# Designing a helical minibinder against an anti-sigma factor antagonist: a walk across the interface

The surface covered here is mostly helical, with a few loop residues along one edge. It mixes small nonpolar side chains with several arginines, so a binder has to offer greasy contact in some places and negative charge in others. The target is an anti-sigma factor antagonist from Pseudonocardiaceae, and the sequence below may be one domain of it. Proteins of this family bind anti-sigma factors and so help to free sigma factors for transcription.

Target sequence: MSSHNDSSRPAESLTVTVRVREDGICVVTVAGAVDLLTGPRLQAAVREALLGSSAVSVVDLTDVSFFGSHGVQVLAEAVRVAHRLREPLRLVVDGNRPVIRPIQLTGLDRMLALYHSLDDAIAGTGRIPPGSA

The binder is a 69-residue minibinder that touches the target mainly through its first two helices.

Starting binder: SNEEEDEEYRQGWMYGIRKFIAGNGGAPKKFLRIFKDVLEKHIKEVASNKALKKEAEDLLKKVKKLLKQ

Structure prediction before any mutation:
């Protein structure tokens, strides 16, 4: 049962988990590729986290291997949803240049706070300064 | 090339901005000011892509109008 054409790269799909901590922080952990096919799942997970959070939502993009233009669309939508729900949203990128570069190129780092580590994002300390690239 | 990839990122971003502006409640002025700054930068950077430049210019007009109301 071969359902994939070679053009179905990457063979790796998106893995997304949403976890609610005892302190009310929601953590969305993302691994794999964010593209046209997988972006809607990330978008839905972020929305779920924002709706379930009683403090802040954190999206950990450290293990994202590919971040296409649809990833930028997902983050732009996340800004809109977070604003409308009045729920804070933070991103962990940890030096993941494939993710950081498009965020900085498009100025999304002026609207979403980026952090080097999950611990920093949870504490709300050590935000990566906007426009550093 | 990185130039083509960057153009795709800018297109994806502009799509998201249009949705933000068109959505219920629109965009707050603090975000509209950020959109204006970024679009002005994009227009300068994509000068050789006339279609993308025009798309960014049209969106910039909308953003400027919203900032004035």
């Amino acid at each position: 049962m071969s359902s994939h054409n070679d053009s179905s790269r990457p063979a790796e799909s998106l893995t997304v988990t949403v976890r609610v901590r005892e302190d009310g922080i929601c953590v969305v952990t993302v691994a794999g590729a964010v593209d046209l096919l997988t972006g809607p799942r990330l978008q839905a997970a972020v929305r779920e986290a924002l709706l379930g959070s009683s403090a802040v939502s954190v999206v950990d993009l450290t293990d994202v291997s590919f971040f296409g233009s649809h990833g930028v669309q997902v983050l732009a939508e996340a800004v809109r949803v977070a604003h409308r729900l009045r729920e804070p949203l933070r991103l962990v990128v940890d030096g993941n240049r494939p993710v950081i570069r498009p965020i900085q190129l498009t100025g999304l780092d002026r609207m979403l706070a980026l952090y080097h580590s999950l611990d920093d994002a949870i504490a709300g300390t050590g935000r990566i300064p906007p426009g550093s690239a | 090339s990185n130039e083509e990839e960057d153009e795709e990122y800018r297109q994806g971003w502009m799509y998201g901005i249009r949705k933000f502006i068109a959505g219920n409640g629109g965009a707050p002025k603090k975000f509209l000011r950020i959109f204006k700054d970024v679009l002005e930068k994009h227009i300068k950077e994509v000068a050789s892509n006339k279609a993308l430049k025009k798309e960014a210019e049209d969106l910039l007009k909308k953003v400027k109008k919203l900032l004035k109301q």

Helix 1 of the binder runs past the target's Arg101, Leu105, Ser69, Val72 and Gln73 and on toward Val79 and Arg80. Helix 2 covers His83, Arg110 and Met111. Both the structures and the effects on binding described here are computed estimates, and no experiment has tested them.

Each round applies its edits to the current lead, which at first is the starting binder.

## The start of helix 1, beside Arg101 and Ser69

Round 1 is p.Asp6Gly/p.Glu8Ser. In the starting binder, Asp6 forms a salt bridge with the target's Arg101 and also rests against Leu105. Glu8, one turn of chain away from the middle of the helix, only grazes Ser69.

The predicted effect is strongly negative, so the starting binder stays the current lead. Gly6 has no steady contact with the target, while Ser8 gains a hydrogen bond to Ser69. Tyr9, which is not edited, loses its hydrogen bond to the backbone of Phe67. A likely reason is that glycine has no charge to offer Arg101, though the two edits come together and their shares can't be separated.

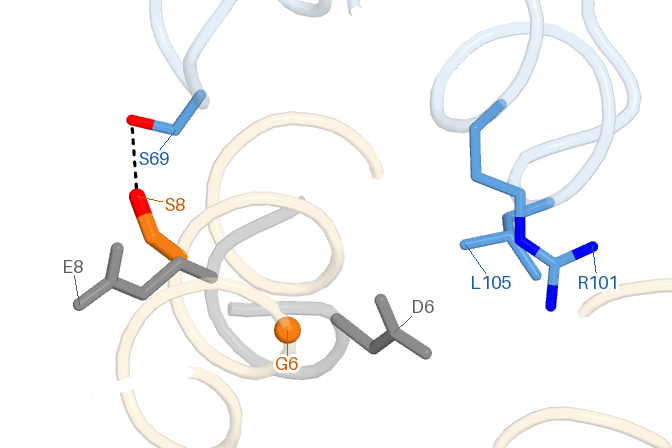
Close-up of p.Asp6Gly/p.Glu8Ser near the target's Ser69, Arg101 and Leu105, with the old side chains in gray, the new ones in orange and the target's residues in blue. Dashes in these pictures mark polar contacts in a single prediction; the description keeps to bonds found in a majority of the models.

## The middle and far end of helix 1

Round 2 is p.Trp13Leu. Trp13 sits midway along helix 1, where it lies against the target's Val72, Thr106 and Leu108 and hydrogen-bonds to the backbone of Thr106.

Here the predicted effect is positive, and Leu13 goes into the current lead. Leucine keeps Thr106 and Leu108 but gives up Val72 and the hydrogen bond. The contact list alone doesn't explain a gain, since it gets shorter. One possibility is that a smaller nonpolar side chain suits this spot better than a bulky one.

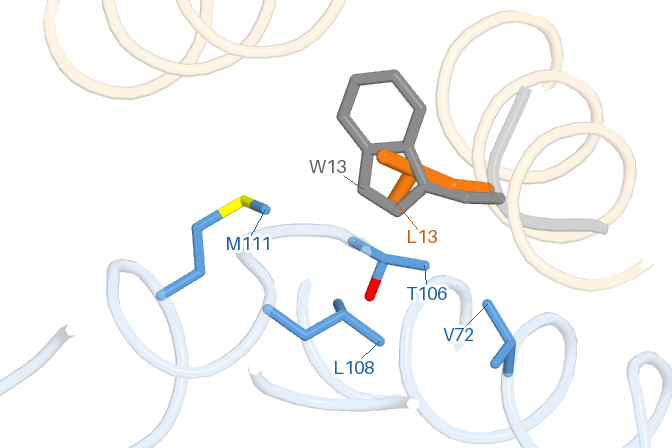
Close-up of p.Trp13Leu near the target's Val72, Thr106, Leu108 and Met111.

Round 3 is p.Phe20Trp/p.Gly23Lys, toward the far end of the same helix. Phe20 lies against the target's Val79 and Arg80. Gly23 makes no steady contact.

The pair has a positive predicted effect and is carried forward. Trp20 covers the same two residues as phenylalanine did. Lys23 forms a salt bridge with the target's Glu77 and lies along Arg80, although that puts two positive charges close together. The binder's Asn24 also picks up a hydrogen bond to Arg80, while Tyr9 loses its contact with Val72. The new charge pairing with Glu77 may contribute, but this round can't say which edit matters more.

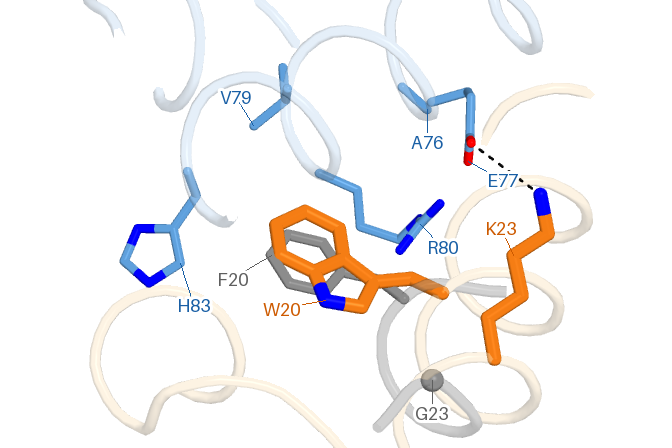
Close-up of p.Phe20Trp/p.Gly23Lys near the target's Ala76, Glu77, Val79, Arg80 and His83.

## Helix 2 at Arg110, helix 1 at Gln73

Round 4 is p.Lys30Glu/p.Asp37Glu, both on helix 2. Lys30 makes only marginal contact with the target's His83. Asp37 lies against Arg110 and forms a salt bridge with it.

The predicted effect is neutral, and the current lead is kept. Glu37 holds the same salt bridge and the same contact with Arg110, while Glu30 loses the faint touch on His83. The likely reading is that Arg110 needs a negative partner and that either acidic side chain can serve.

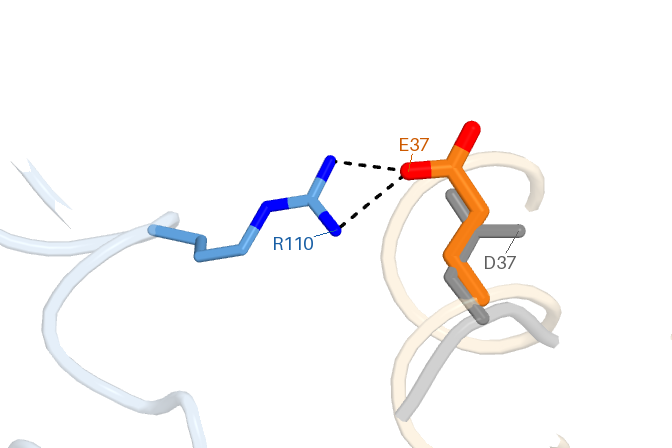
Close-up of p.Asp37Glu near the target's Arg110.

Round 5 is p.Tyr15Ile/p.Gly16Ala, back on helix 1. Tyr15 rests against the target's Gln73, and its neighbor Gly16 has a slight contact with Ala76.

This is another neutral result by prediction, so neither edit is kept. Ile15 still covers Gln73, Ala16 now reaches Gln73 too, and the binder's Lys19 gains a hydrogen bond to that same residue. Extra contact with Gln73 seems to add little here, perhaps because it was already covered.

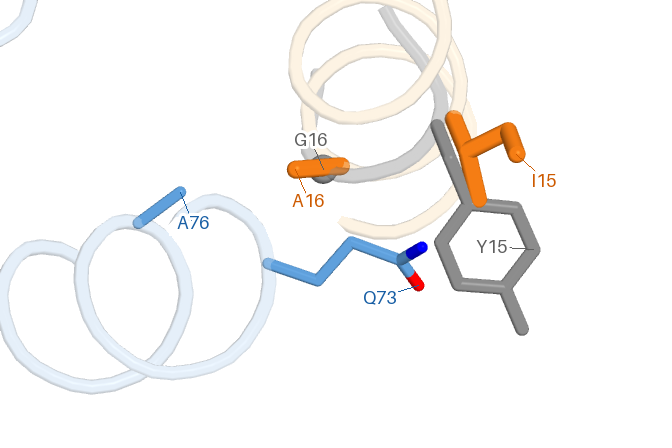
Close-up of p.Tyr15Ile/p.Gly16Ala near the target's Gln73 and Ala76.

## Along helix 1, from Arg101 to Arg80

Round 6 is p.Asp6Tyr/p.Tyr9Phe/p.Asn24Asp. In the current lead, Asp6 has its salt bridge with the target's Arg101 and its contact with Leu105. Tyr9 hydrogen-bonds to the backbone of Phe67 and touches Gly68, Ser69, Pro102 and Leu105. Asn24 hydrogen-bonds to Arg80.

Taken together, the three edits have a neutral predicted effect, and the current lead doesn't change. Tyr6 replaces the salt bridge with a hydrogen bond to Arg101 and stays against Leu105. Phe9 has no hydroxyl, so the hydrogen bond to Phe67 goes, along with the contact with Ser69. Asp24 forms salt bridges with both Arg80 and Arg84. Losses at one end may be offset by new charge pairing at the other, but the round doesn't isolate either.

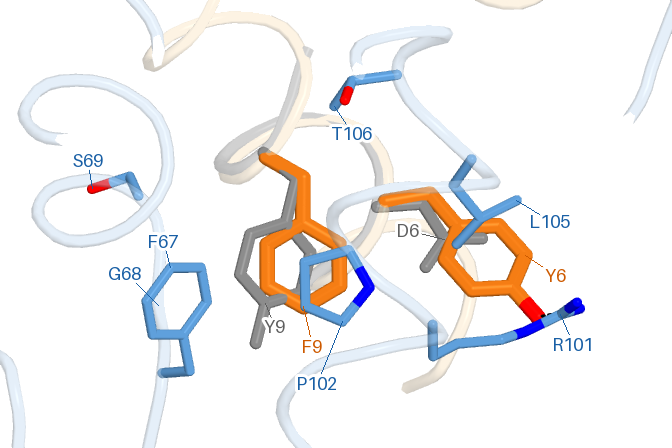
Close-up of p.Asp6Tyr/p.Tyr9Phe near the target's Phe67, Gly68, Ser69, Arg101, Pro102, Leu105 and Thr106.

Round 7 is p.Trp20Asp. Trp20 lies against the target's Val79 and Arg80, one of them nonpolar and the other positively charged.

The predicted effect is strongly negative, and Trp20 stays. Asp20 does form a salt bridge with Arg80, but it no longer touches Val79. Around it, Lys23 leaves Arg80 and Asn24 loses its hydrogen bond there, while the binder's Phe31 moves into contact with Arg80. It seems that one salt bridge doesn't make up for the lost aromatic surface.

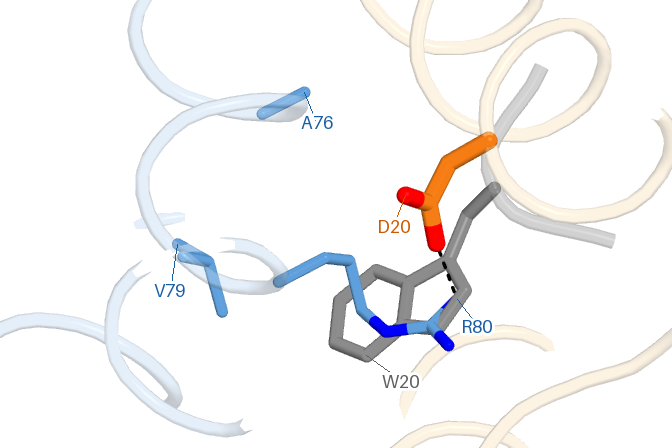
Close-up of p.Trp20Asp near the target's Ala76, Val79 and Arg80.

Round 8 is p.Tyr15Phe, which removes only a hydroxyl. Tyr15 rests against the target's Gln73 and has no hydrogen bond to the target.

By prediction the effect is neutral, and tyrosine remains in the current lead. Phe15 keeps the contact with Gln73. With no hydrogen bond to lose, the hydroxyl is probably dispensable.

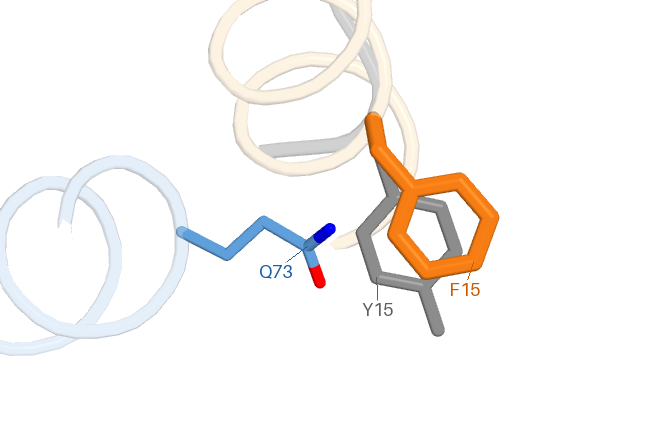
Close-up of p.Tyr15Phe near the target's Gln73.

## Phe31 on helix 2, then Leu13 and Tyr9 on helix 1

Round 9 is p.Phe31Tyr. Phe31 is the helix 2 residue that lies against the target's Val79, His83 and Met111.

Adding the hydroxyl has a neutral predicted effect, so the current lead keeps phenylalanine. Tyr31 touches the same three residues and makes no new polar contact. The aromatic ring, common to both, probably does most of the work.

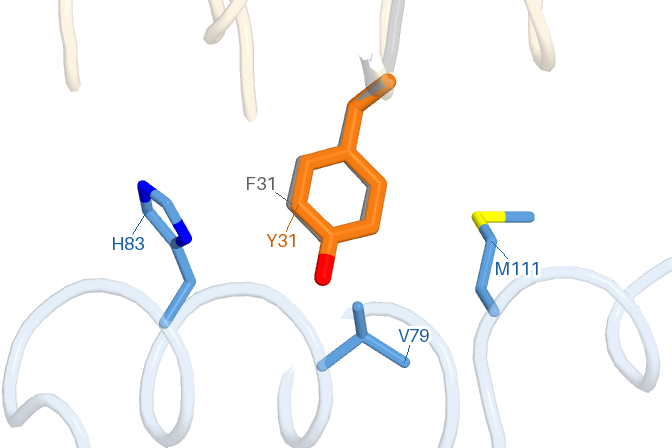
Close-up of p.Phe31Tyr near the target's Val79, His83 and Met111.

Round 10 is p.Leu13Met, at the position changed in round 2. Leu13 touches the target's Thr106 and Leu108.

The predicted effect is neutral, and Leu13 stays. Met13 keeps both contacts and reaches Val72 as well, while the binder's Val38 comes against Thr106. Both side chains are nonpolar and of moderate size, which may be why they score alike despite the longer contact list for methionine.

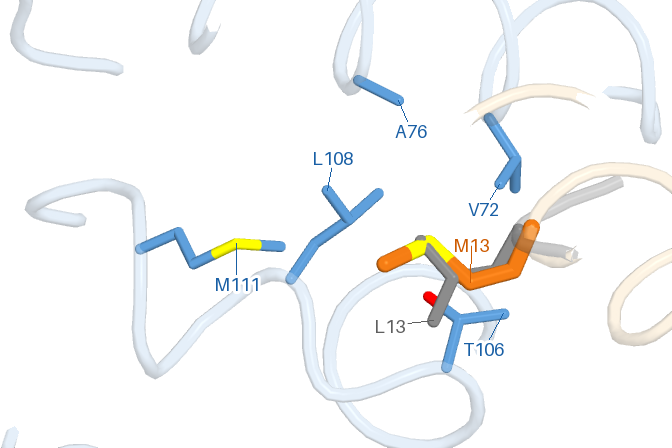
Close-up of p.Leu13Met near the target's Val72, Ala76, Thr106, Leu108 and Met111.

Round 11 is p.Tyr9Val. Tyr9 has its hydrogen bond to the backbone of the target's Phe67 and its contacts with Gly68, Ser69, Pro102 and Leu105.

Even this sizeable cut has a neutral predicted effect, and the current lead keeps Tyr9. Val9 still touches Gly68, Pro102 and Leu105 but loses Ser69 and the hydrogen bond. Glu8 of the binder now makes a hydrogen bond to Ser69 through its own backbone, and Val38 touches Thr106. The nonpolar contact that remains may be enough at this position.

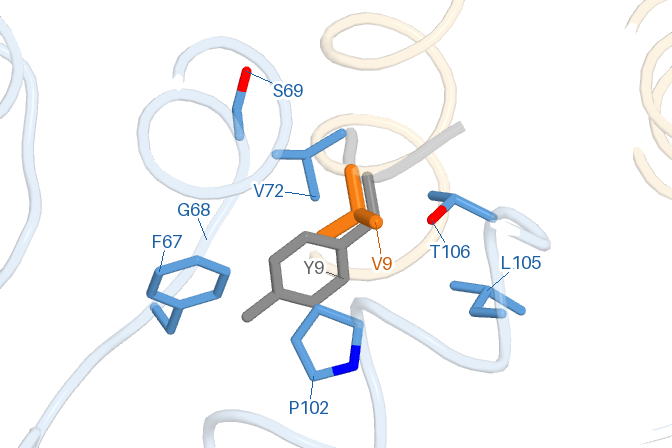
Close-up of p.Tyr9Val near the target's Phe67, Gly68, Ser69, Val72, Pro102, Leu105 and Thr106.

## The Arg80 patch and the Thr106 edge

Round 12 is p.Trp20Phe/p.His42Phe. Trp20 covers the target's Val79 and Arg80. His42, on helix 2, hydrogen-bonds to the backbone of Thr106.

The predicted effect is neutral, and both original residues stay. Phe20 covers the same pair as tryptophan, and Phe42 trades the hydrogen bond for direct contact with Thr106. Asn24 also comes to rest against Arg80. Either aromatic ring appears to suit position 20, with the caution that position 42 changes at the same time.

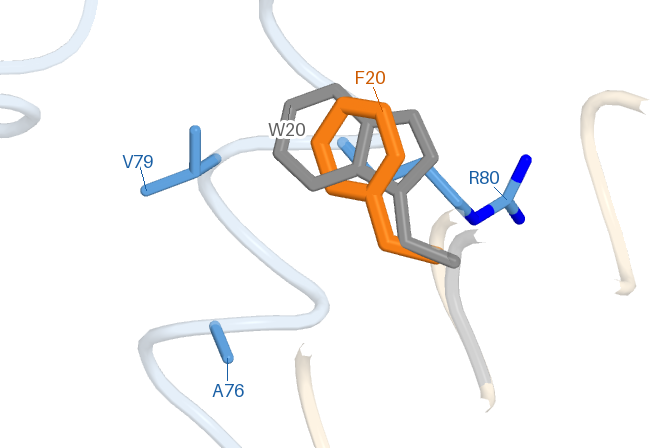
Close-up of p.Trp20Phe near the target's Ala76, Val79 and Arg80.

Round 13 is p.Asn24Pro. Asn24 contributes a hydrogen bond to the target's Arg80.

Once more the predicted effect is neutral, and the current lead keeps Asn24. Pro24 has no steady contact, and Lys23 loses its salt bridge with Glu77. In return, Trp20 reaches His83, and the binder's Lys41 touches Ala133. These small nonpolar gains may balance the polar losses.

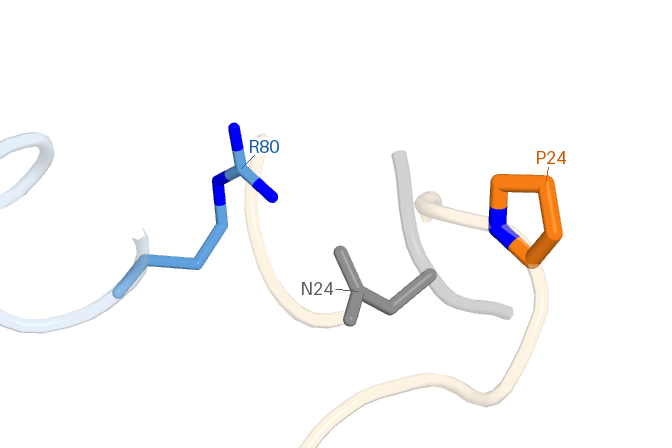
Close-up of p.Asn24Pro near the target's Arg80.

Round 14 is p.Arg10Leu. Arg10, on helix 1, has only a light contact with the target's Leu105 and Thr106.

The predicted effect is strongly negative, so Arg10 stays. Leu10 makes no steady contact, the whole binder shifts in the model, and Tyr9 loses both its hydrogen bond to Phe67 and its contact with Ser69. Arg10's own contacts are too slight to explain so large a drop, and the reason remains open.

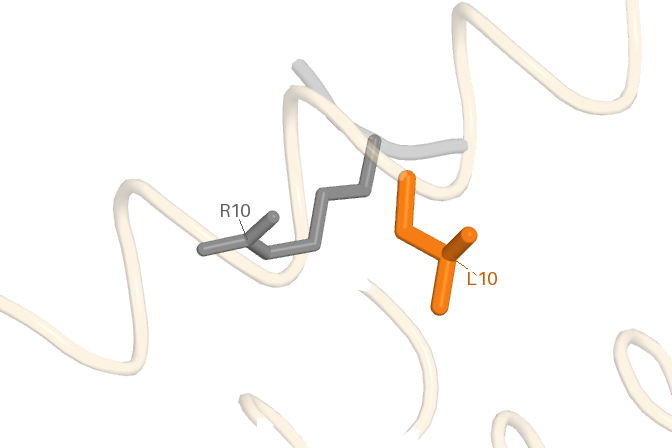
Close-up of p.Arg10Leu, with the old binder laid onto the new pose and no target residue close enough to be drawn.

## The center of both helices and the edge at Leu105 and Thr106

Round 15 is p.Tyr9His/p.Leu13Trp/p.Ile34Trp. Tyr9 spans the target's Phe67 to Leu105 region, Leu13 touches Thr106 and Leu108, and Ile34 on helix 2 lies against Arg110 and Met111.

The predicted effect is strongly negative, and the current lead is unchanged. The model doesn't settle on a reliable placement for this variant, so there are no new contacts to interpret. Two added tryptophans may be too bulky for this interface, but no single edit can be blamed.

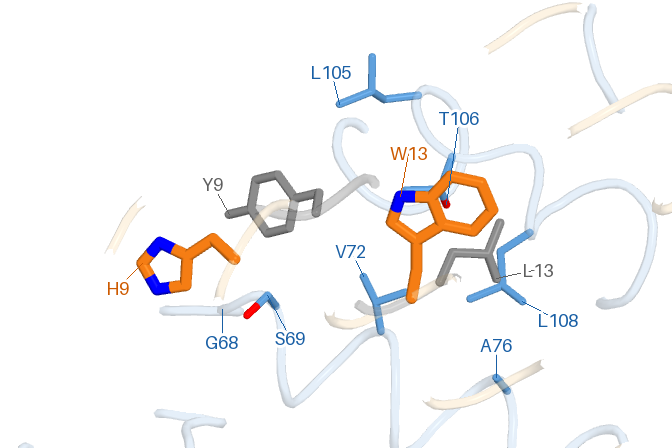
Close-up of p.Tyr9His/p.Leu13Trp, with the variant laid onto the earlier design's pose, near the target's Gly68, Ser69, Val72, Ala76, Leu105, Thr106 and Leu108.

Round 16 is p.Val38Glu. Val38, on helix 2, rests against the target's Gly107.

Here too the predicted effect is strongly negative, and valine stays. Glu38 makes no steady contact, and the binder is modeled in a different pose. A charged side chain probably fits poorly where a nonpolar one had been in contact.

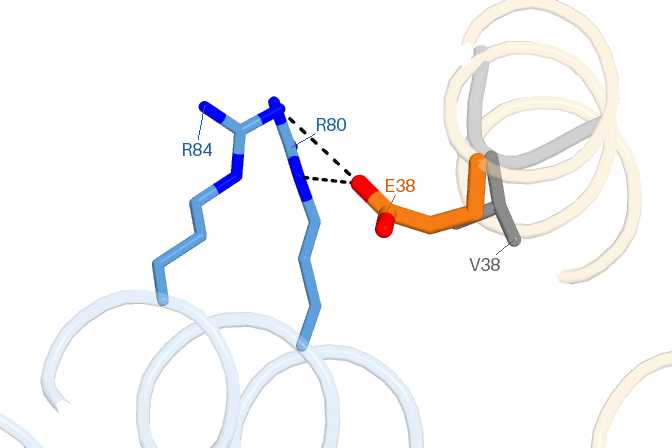
Close-up of p.Val38Glu, with the old binder laid onto the new pose, near the target's Arg80 and Arg84.

Round 17 is p.Gly16Ala/p.Asn24Asp/p.His42Trp. Gly16 has its slight contact with the target's Ala76, Asn24 its hydrogen bond to Arg80, and His42 its hydrogen bond to the backbone of Thr106.

The predicted effect is positive, and all three edits enter the current lead. Ala16 touches Gln73. Asp24 lies against Arg80 and forms salt bridges with Arg80 and Arg84. Trp42 touches Thr106 and hydrogen-bonds to the backbone of Leu105, while Val38 also gains Thr106. Negative charge facing two arginines is a plausible contributor, but the gain belongs to the set: the first two edits were each part of a neutral combination earlier, and tryptophan at 42 is never tried alone.

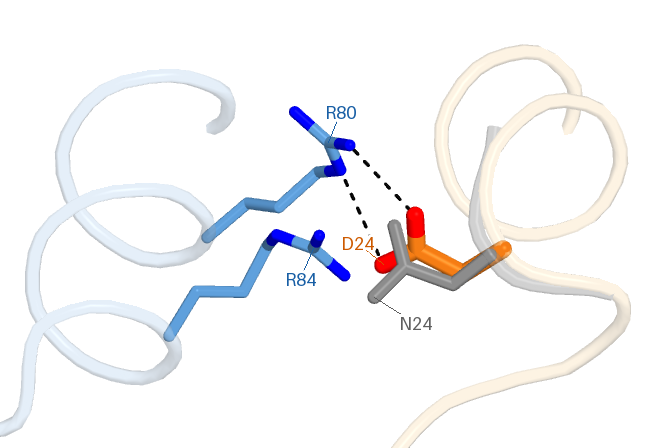
Close-up of p.Asn24Asp near the target's Arg80 and Arg84.

## The best design and what this surface asks for

The product of round 17 is the best design overall. Its predicted effect relative to the starting binder is strongly positive, and its modeled interface is confident.

Final binder: SNEEEDEEYRQGLMYAIRKWIAKDGGAPKKFLRIFKDVLEKWIKEVASNKALKKEAEDLLKKVKKLLKQ

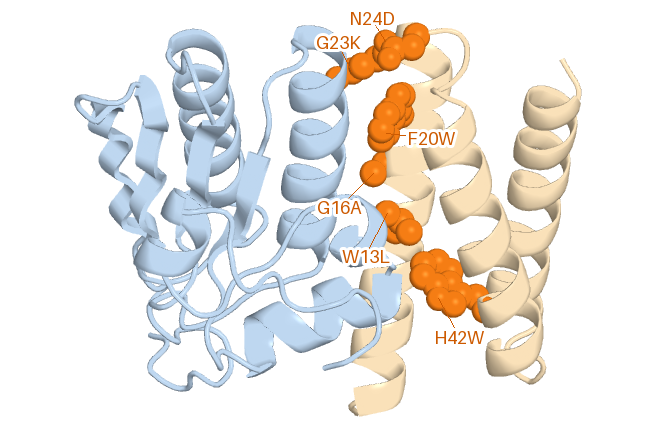
The whole final complex, with the target in pale blue, the binder in pale orange and the side chains that differ from the start as orange spheres.

The predictions favor a binder that matches the target's arginines with acids and covers its nonpolar spots with side chains of the right size. Asp37 faces Arg110, and glutamate appears to do as well. Asp6 faces Arg101. Tyrosine there is tolerated within a neutral combination, whereas glycine appears in a strongly negative one. Asp24 pairs with Arg80 and Arg84 in the final design, though position 24 also tolerates asparagine and even proline.

Position 20 needs an aromatic side chain over Val79 and Arg80, and aspartate is a poor substitute despite its salt bridge. Position 13 favors leucine or methionine over tryptophan. Position 31 accepts phenylalanine or tyrosine against Val79, His83 and Met111. Positions 9 and 15 are more forgiving: each keeps useful contact with an aromatic or a branched nonpolar side chain, and Tyr9's hydrogen bond looks dispensable by itself.

On helix 2, Val38 should stay nonpolar. Trp42 belongs to the best design, but its own share is unknown. Ile34, Phe35 and Pro28 also make contact in the final model. Ile34 is changed only alongside other edits, and the other two are never tested, so their importance is an open question.

The main things to avoid are a charge at position 38, loss of the aromatic at 20 and loss of Arg10, even though the contacts don't explain that last one. A broader lesson is that counting contacts can mislead: leucine at 13 touches less than tryptophan and is still predicted to be better.